The target was a DUF3219 domain-containing protein from Bacillales, or possibly one domain of it.

Target sequence: MVKEMKLNDHTFELTGFEEREENGRLVVSVKFNVTSEEYHDVTTLLYEEVFNISVPEKDMKFKGVITNYLTSLDNLYEDGQTGEYQVTFTEIE

The binder was an antibody Fv, which started as: VH: QVQLQQSGPRLVRPSQTLSLTCAISGDSIASFLVQWNWIRQSPSRGLEWLGYTLQFPYEPNDYAVSVKSRITVNPDTSRNQFTLQLNSVTPEDTALYYCARHDIPTGGEYWGQGTLVTVSS VL: QSALTQPASVSGSPGQSITISCTGTSSDIENSDYISWYQQHPDKAPKVLLYYVSLRASGVSSRFSGSKSGNTASLTISGLQAEDQADYHCSSRTDGNRRVFGGGTKLTVL

Structure prediction before any mutation:
């Protein structure tokens, strides 16, 4: 199972990874956990909209945009809590 | 279904402030990965983007250089709406004004119905 | 004072393909990922067709496609239909923030 992805200069440890092709474009869906302490930094990163995405284990590099986003924010109002992010990137070049 | 309902005056005198409101239904002004925009359209200038607000993160607003000194876009989370204020208007600010929601994940946009604002004596 | 240049009008017959160009600076087109296309019928708000150069917005027909080369972005409409008669606008964002529009192109379906 793929365990690492880089978005721009940020490295994420993945809990899920899928790749597929839609309309001739690479589409990558990932899952990763975000703690209450990381939430603002990860959220701010995701607002950059366009990303240089690297998955070293697959020798994969592409420029992509977010085309789907879902988060589980259970108990984030308490310190030490963890939410799951599910993000889909679609290749644009 | 997301809908944007605009309101505000249709006639404003030169040097006054133009104020428009965009009320949101079917979504929240605080939605993540969404930009809330003002755009205007005139026969002589075509479409002109004026500015946006977005809810979270740190830099919630940006404005077109041509109006940056005169414009404010404000969210109002308690009323689920956002406003445009354009100060010191001239007849060149006469246009059809739109608010628009841009959804980053899907690329979809929902536009308000448009408000024709005339600036004249 | 449009920052992006579009032809004022284009025409085509039903079933044909047409291409509308949008030309700008290297910062507005060549080096921008934020190129969008809008369709606007008379007395209606613009509707987004494409964003990020070539991605179709939800519900947009695959007859609409986009590309760019150098300082020119292109919208191509294949299988032209009567309802495609409308105004078409391109837009770009420099540095991801400031949005600029082309002057618009009137498409006539003959």
């Amino acid at each position: 199972m793929v365990k690492e992805m880089k978005l721009n200069d940020h490295t994420f440890e993945l809990t899920g990874f899928e790749e597929r092709e839609e309309n001739g474009r690479l589409v990558v869906s990932v899952k990763f956990n975000v703690t209450s302490e990381e939430y603002h930094d990860v959220t701010t990163l995701l607002y950059e909209e366009v990303f240089n995405i690297s998955v070293p284990e697959k020798d994969m590099k592409f420029k992509g945009v977010i085309t789907n986003y879902l988060t589980s924010l259970d108990n984030l109002y308490e310190d030490g809590q963890t939410g799951e992010y599910q993000v889909t990137f679609t290749e644009i070049e | 279904q997301v809908q944007l309902q605009q309101s505000g005056p249709r006639l404003v005198r030169p040097s006054q402030t133009l104020s428009l409101t965009c009320a949101i239904s079917g979504d929240s002004i605080a939605s993540f990965l969404v930009q809330w925009n003002w755009i205007r359209q005139s026969p002589s200038r075509g479409l002109e983007w004026l500015g946006y607000t977005l809810q979270f993160p740190y830099e919630p607003n940006d404005y077109a250089v041509s109006v940056k000194s005169r414009i404010t876009v404000n969210p109002d989370t308690s009323r689920n709406q956002f406003t445009l204020q354009l100060n010191s208007v001239t007849p060149e600010d006469t246009a059809l004004y739109y608010c628009a929601r841009h959804d980053i994940p899907t690329g979809g946009e929902y536009w308000g119905q448009g408000t024709l604002v005339t600036v004249s004596s | 004072q449009s920052a992006l240049t579009q032809p004022a009008s284009v025409s085509g017959s039903p079933g044909q393909s047409i291409t509308i160009s949008c030309t700008g600076t290297s910062s507005d087109i060549e080096n921008s990922d934020y190129i969008s296309w809008y369709q606007q019928h008379p007395d209606k708000a613009p509707k987004v067709l494409l964003y990020y150069v070539s991605l179709r917005a939800s519900g947009v027909s695959s007859r609409f496609s986009g590309s760019k080369s150098g300082n020119t972005a292109s919208l191509t409409i294949s299988g032209l239909q009567a309802e495609d008669q409308a105004d078409y606008h391109c837009s770009s964002r420099t540095d991801g923030n400031r949005r600029v529009f082309g002057g618009g192109t009137k498409l006539t379906v003959l």

The site combined a helical stretch (Y39, H40, T43, T44, L46, Y47, E48), loop residues (E49, V50, I92, E93) and strand residues (R25, K63, V65, I66, T67, Y69, Y85). Target residues carry no prefix, while H: and L: mark the binder's heavy and light chains, each numbered sequentially. All structures and outcomes here were computed, and experiments might show something different. Each trial edited the best design so far, called the template.

Trial 1 made L:Y34I in CDR-L1, where the tyrosine lay against E49 and V50. Predicted affinity improved, and this design became the template. Isoleucine kept only the V50 contact, while H:F56 gained one with Y39. An aliphatic side chain may have suited the nonpolar V50 better.

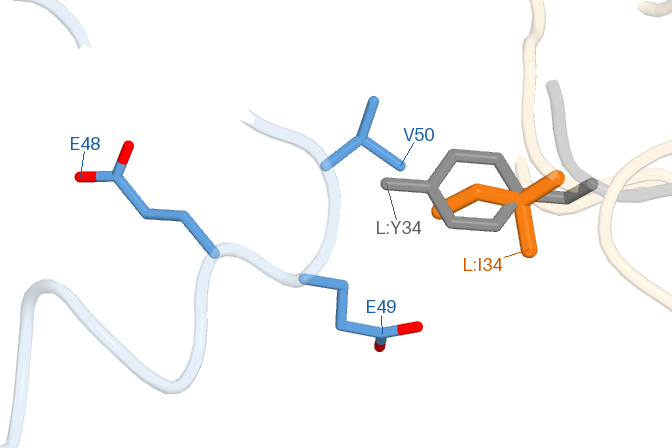
L:Y34I beside E48, E49 and V50, with the old side chain in gray, the new one in orange and target residues in blue. Throughout, dashed lines are the polar contacts of just the one model drawn; the text follows the consensus of the predictions, so the two can differ.

Trial 2 made H:E59D in CDR-H2, where the glutamate grazed T44. Relative to the template, predicted binding was about unchanged, and the edit was dropped. The shorter aspartate had no lasting target contact, suggesting that the original touch contributed little.

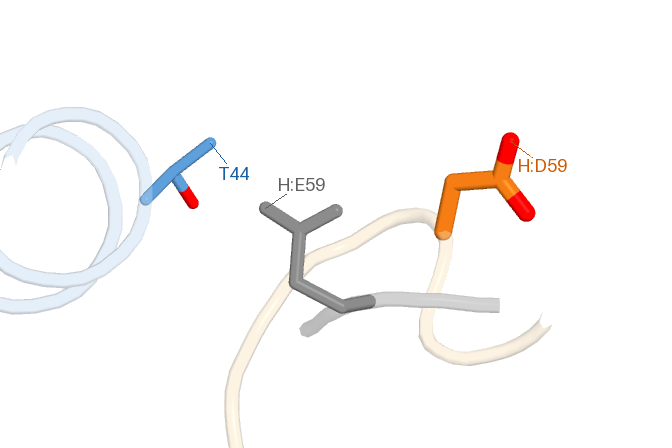
H:E59D beside T44.

Trial 3 made H:I104V in CDR-H3, where the isoleucine rested on Y47 and E49. The edit lowered computed affinity. Valine kept both neighbours, and H:V34 and H:H102 gained hydrogen bonds, but H:P105 lost T67. These mixed changes did not clearly explain the decline.

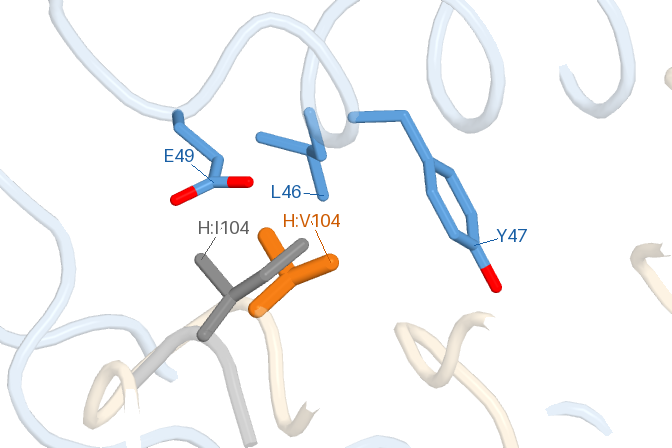
H:I104V with L46, Y47 and E49.

Trial 4 made H:P105S in CDR-H3, replacing a proline that touched I66 and T67. Following this edit, the binder was predicted to hold the target more tightly, and it became the template. Serine lay against Y69 instead, H:H102 gained a hydrogen bond to E49, and L:Y52 added packing against that glutamate. Removing proline's backbone constraint may have let the loop settle better.

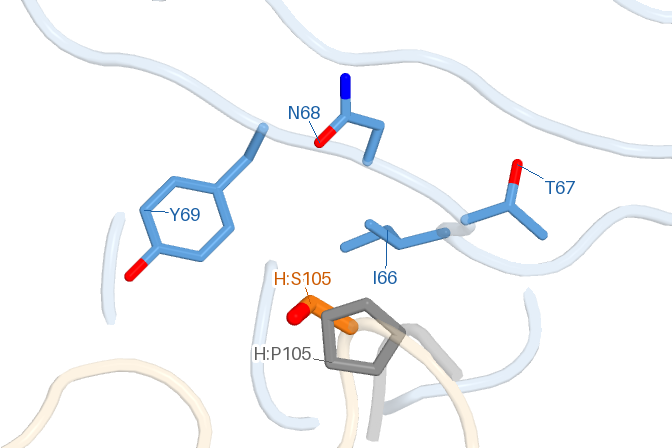
H:P105S along I66, T67, N68 and Y69.

Trial 5 made L:D33K/L:R93N. In CDR-L1, the aspartate touched V50 and I92 and formed a salt bridge with K63; in CDR-L3, the arginine formed one with E49. The sequence containing these edits was predicted to bind far more loosely. It could not be placed reliably on the target, so its contacts were unknown. Removing both charge pairs and putting a lysine near K63 was a plausible cause, though neither edit was tested alone.

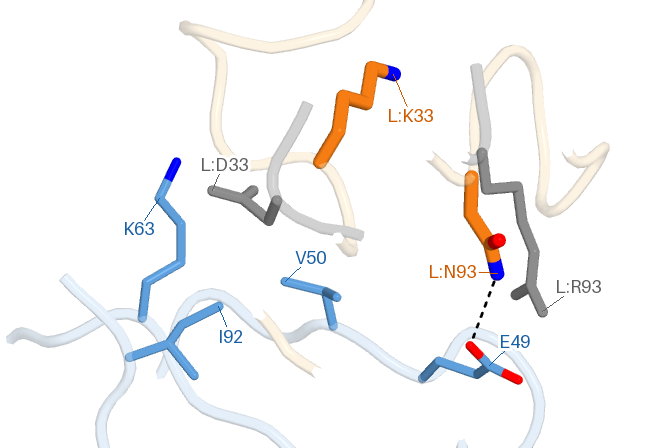
L:D33K/L:R93N with E49, V50, K63 and I92.

Trial 6 made L:Y52F in CDR-L2, where the tyrosine hydrogen-bonded to E49 and packed against E49, V50 and V65. Modelled affinity diminished versus the template. Phenylalanine preserved the packing but lacked the hydroxyl for the hydrogen bond, which probably accounted for some of the loss. H:F56 and H:P57 also lost contacts with the helix.

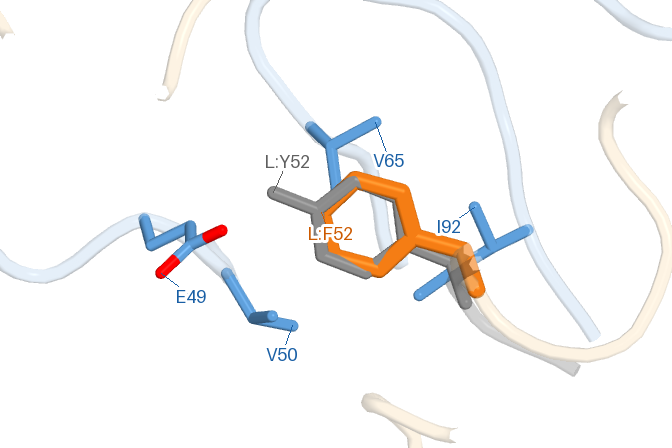
L:Y52F among E49, V50, V65 and I92.

Trial 7 made H:Q35I/H:F56N. The CDR-H1 glutamine, initially bonded to E49, by now had no stable partner; the CDR-H2 phenylalanine touched Y39 and T43 and made a backbone hydrogen bond with Y47. Relative to the template, predicted binding improved, and both edits were carried forward. Isoleucine packed against Y47, while asparagine touched T43 and hydrogen-bonded to T44, although H:P57 lost T43 and Y47. Either more nonpolar cover for Y47 or a polar partner for T44 could have helped.

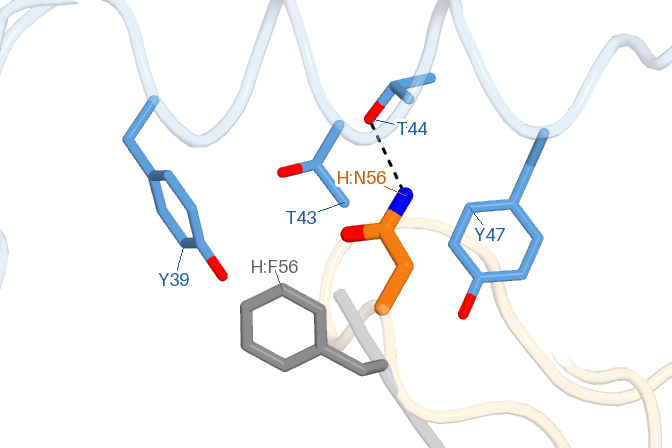
H:F56N beside Y39, T43, T44 and Y47.

Trial 8 made H:I104V on this new template, where the isoleucine still met Y47 and E49. The edit left predicted affinity about the same and was not kept. Valine held both contacts and H:S105 reached I66, so this background seemed to accommodate the smaller side chain.

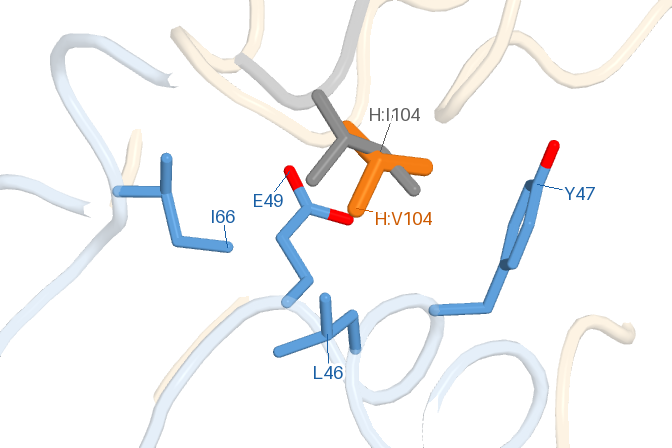
H:I104V with L46, Y47, E49 and I66.

Trial 9 made H:H102Y/H:G107A/L:D33T. In CDR-H3, the histidine touched and hydrogen-bonded to E49, and the glycine had no persistent contact. The light-chain aspartate touched V50 and paired with K63, but sat near the similarly charged E93. Following these edits, the binder was expected to bind more tightly, and it became the template. Tyrosine maintained the E49 interactions, alanine stayed off the target, and threonine touched V50 and hydrogen-bonded to K63. Elsewhere, H:L33 reached I66 and H:E59 bonded to T44, while L:Y52 lost V50 and I92. Neutral threonine may have relieved repulsion from E93, but this trial alone could not divide the credit.

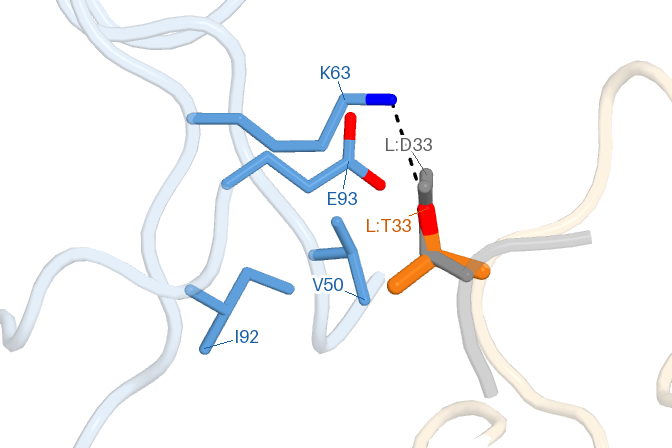
L:D33T among V50, K63, I92 and E93.

Trial 10 made H:I104V in the updated CDR-H3, again at an isoleucine touching Y47 and E49. The sequence containing it was predicted to bind more loosely. Valine kept E49 but no longer reached Y47. Isoleucine's extra carbon appeared useful, to a degree that depended on the surrounding residues.

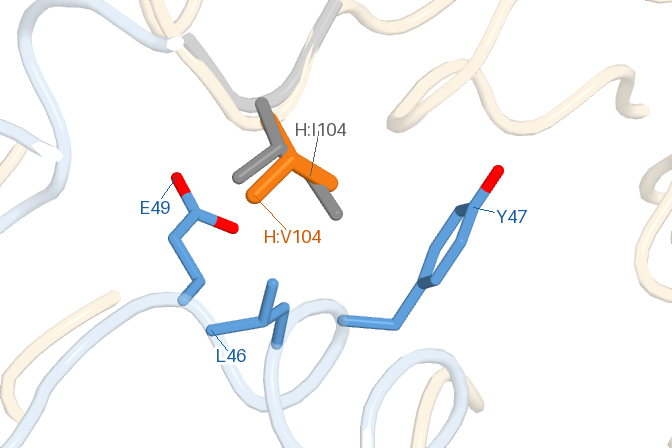
H:I104V beside L46, Y47 and E49.

Trial 11 made H:Y102D, replacing the tyrosine that lay against E49 and hydrogen-bonded to it. Computed affinity fell far below the template's. Aspartate lost both interactions and put a negative charge beside E49, making repulsion a likely cause. Among other rearrangements, H:F32 lost its backbone hydrogen bond with Y69 and H:S105 gained one with N68.

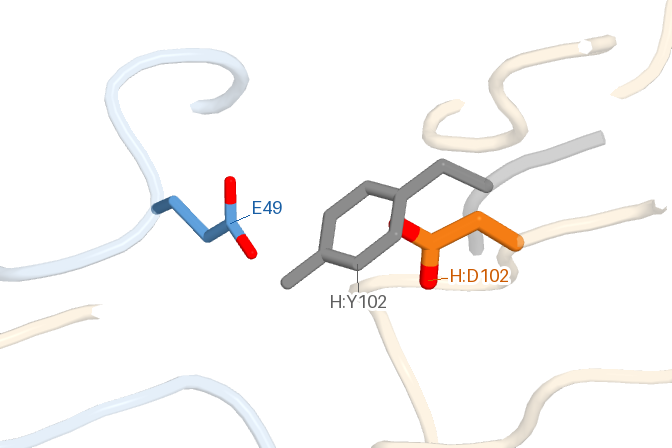
H:Y102D beside E49.

Trial 12 made H:F32L in CDR-H1. The phenylalanine nestled among T43, L46, Y47, Y69 and Y85, with a backbone hydrogen bond to Y69. Relative to the template, modelled binding deteriorated. Leucine touched only Y39 and Y69, the hydrogen bond disappeared, and H:L33 lost I66. The broad aromatic ring probably spanned the helix and strands better.

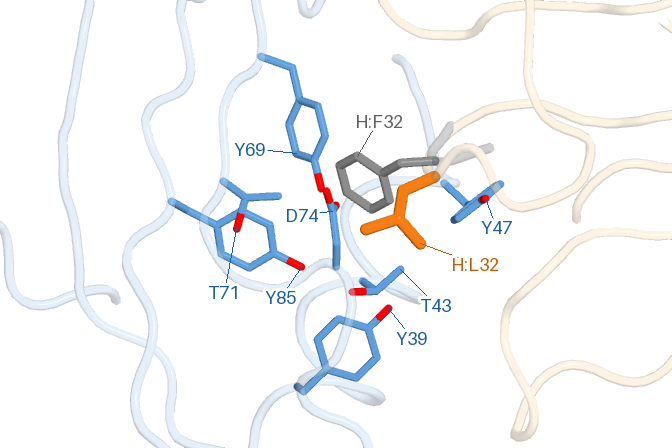
H:F32L with Y39, T43, Y47, Y69 and Y85.

Trial 13 made H:Y102H, returning the tyrosine at E49 to the starting histidine. This lowered predicted affinity. Histidine still touched and hydrogen-bonded to E49, but H:F32 lost its backbone bond with Y69 and H:S105 lost its contact there. The reversal isolated a benefit of tyrosine in this template, perhaps through support of neighbouring contacts.

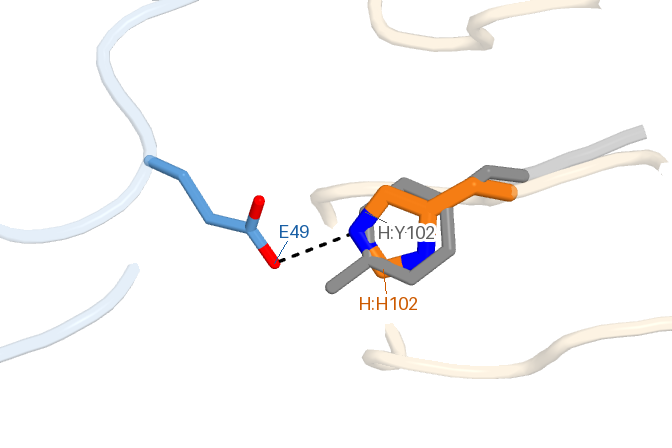
H:Y102H beside E49.

Trial 14 made H:L33F/H:Y102N/H:S105M. The CDR-H1 leucine touched L46, Y47, I66 and Y69, with a backbone hydrogen bond to Y47; the tyrosine engaged E49, and the serine met Y69. Following these edits, the binder was predicted to bind far less tightly. It shifted on the target, with phenylalanine against T43, Y47 and Y69, methionine against L46, I66 and Y69, and asparagine lacking a stable partner. H:F32 lost L46 and Y69. Crowding by the larger side chains and loss of an E49 partner could each have contributed.

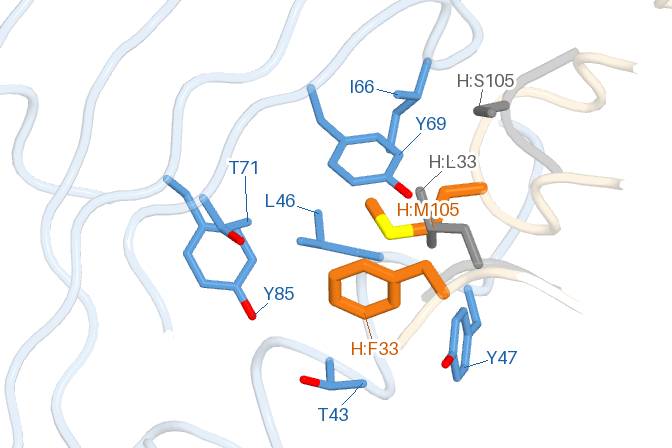
H:L33F/H:S105M with T43, L46, Y47, I66 and Y69.

Trial 15 made H:F32K/H:I104K/L:Y52P. The phenylalanine bridged helix and strands, the isoleucine touched Y47 and E49, and the tyrosine bonded to E49 and touched V65. The sequence containing these edits bound far more loosely in the prediction. No dependable binding arrangement emerged. Charges at nonpolar packing positions and a proline in place of a hydrogen-bonding ring were all plausible causes, but could not be separated.

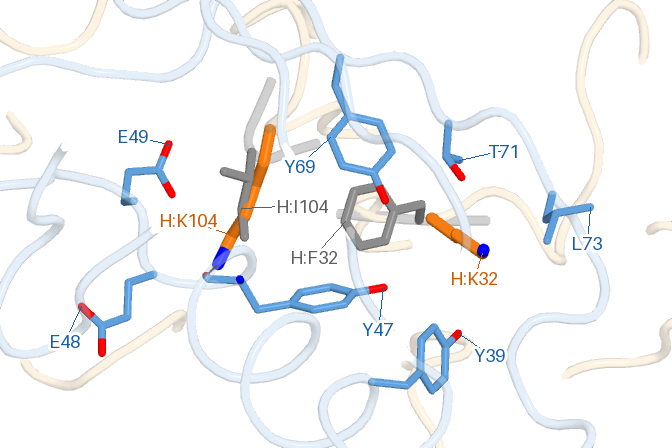
H:F32K/H:I104K with Y39, Y47, E48, E49 and Y69.

Trial 16 made H:E59T/L:L55D. The glutamate hydrogen-bonded to T44, and the CDR-L2 leucine brushed R25. Predicted affinity was roughly retained, and the template stayed as it was. Threonine only skimmed T44, while aspartate formed a salt bridge with R25. The loss and gain may have cancelled, or both may have mattered little.

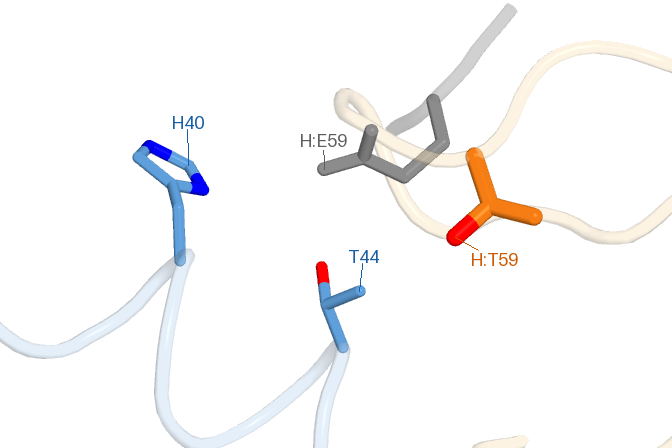
H:E59T near H40 and T44.

Trial 17 made L:N97H in CDR-L3, where the asparagine made glancing contact with Y47. Relative to the template, computed binding was essentially unchanged, and the edit was set aside. Histidine hydrogen-bonded to the Y47 backbone as L:R93 lost its own bond there, apparently trading one partner for another.

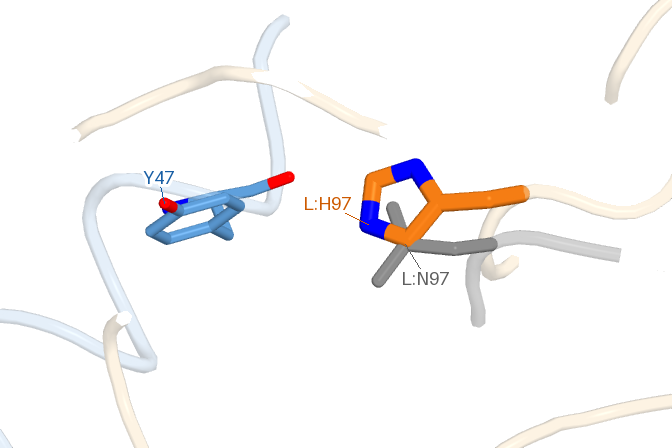
L:N97H beside Y47.

Trial 18 made H:I104V/H:E109D in CDR-H3, where the isoleucine touched Y47 and E49 and the glutamate had no regular target contact. Together they lowered predicted affinity. Valine kept both neighbours and aspartate stayed off the target, while H:L33 lost I66 and L:Y52 regained V50. The contacts offered no clear explanation, although valine alone had also fared worse on this template.

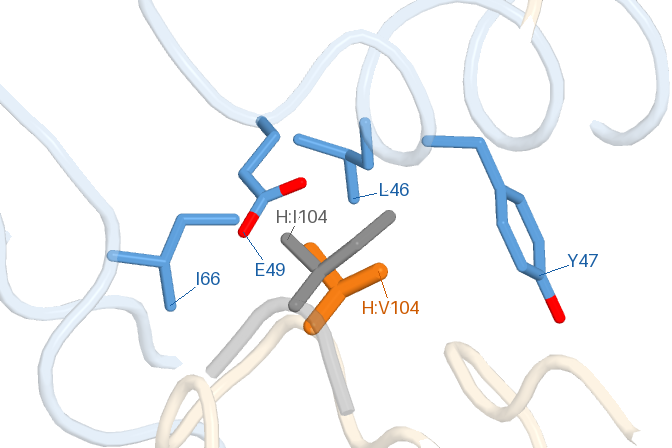
H:I104V among L46, Y47, E49 and I66.

The best design overall came from trial 9 and was predicted to bind far better than the start. It carried H:Q35I/H:F56N/H:H102Y/H:P105S/H:G107A and L:D33T/L:Y34I.

Final sequence: VH: QVQLQQSGPRLVRPSQTLSLTCAISGDSIASFLVIWNWIRQSPSRGLEWLGYTLQNPYEPNDYAVSVKSRITVNPDTSRNQFTLQLNSVTPEDTALYYCARYDISTAGEYWGQGTLVTVSS VL: QSALTQPASVSGSPGQSITISCTGTSSDIENSTIISWYQQHPDKAPKVLLYYVSLRASGVSSRFSGSKSGNTASLTISGLQAEDQADYHCSSRTDGNRRVFGGGTKLTVL

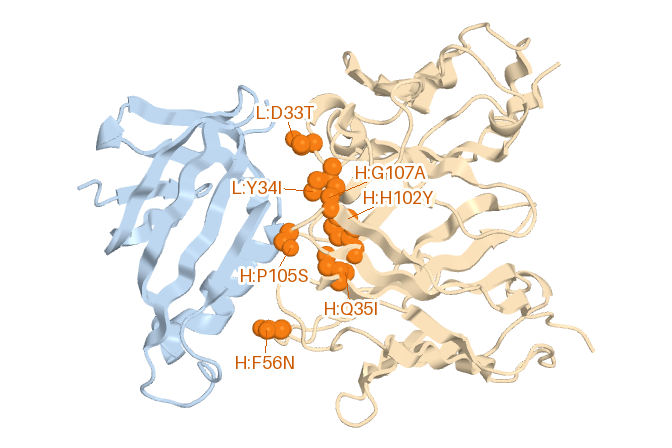
The whole final complex, with the target in pale blue, the binder in pale orange and side chains that differ from the start as orange spheres.

Taken together, the predictions favored nonpolar cover for Y47 and the adjoining L46, I66 and Y69 surface. An aromatic H:F32 and the aliphatic H:L33, H:I35, H:L54 and H:I104 supplied it, with serine preferred to proline at H:105. Around E49, they favored hydrogen-bond donors and positive charge, provided by H:Y102, L:Y52 and L:R93. Isoleucine suited L:34 beside V50. Neutral polar residues at H:56 by the helix and L:33 by K63 also belonged to the best design, though each arrived with other edits.

The predictions disfavored negative charge beside E49, loss of the L:Y52 hydroxyl, and smaller side chains at H:32, H:102 and, in most backgrounds, H:104. Combinations that removed the charge pairs with both K63 and E49, put lysines at packing positions, or added bulk near Y69 while removing H:Y102 fared especially poorly. New polar contacts that came with the loss of others brought no clear predicted gain.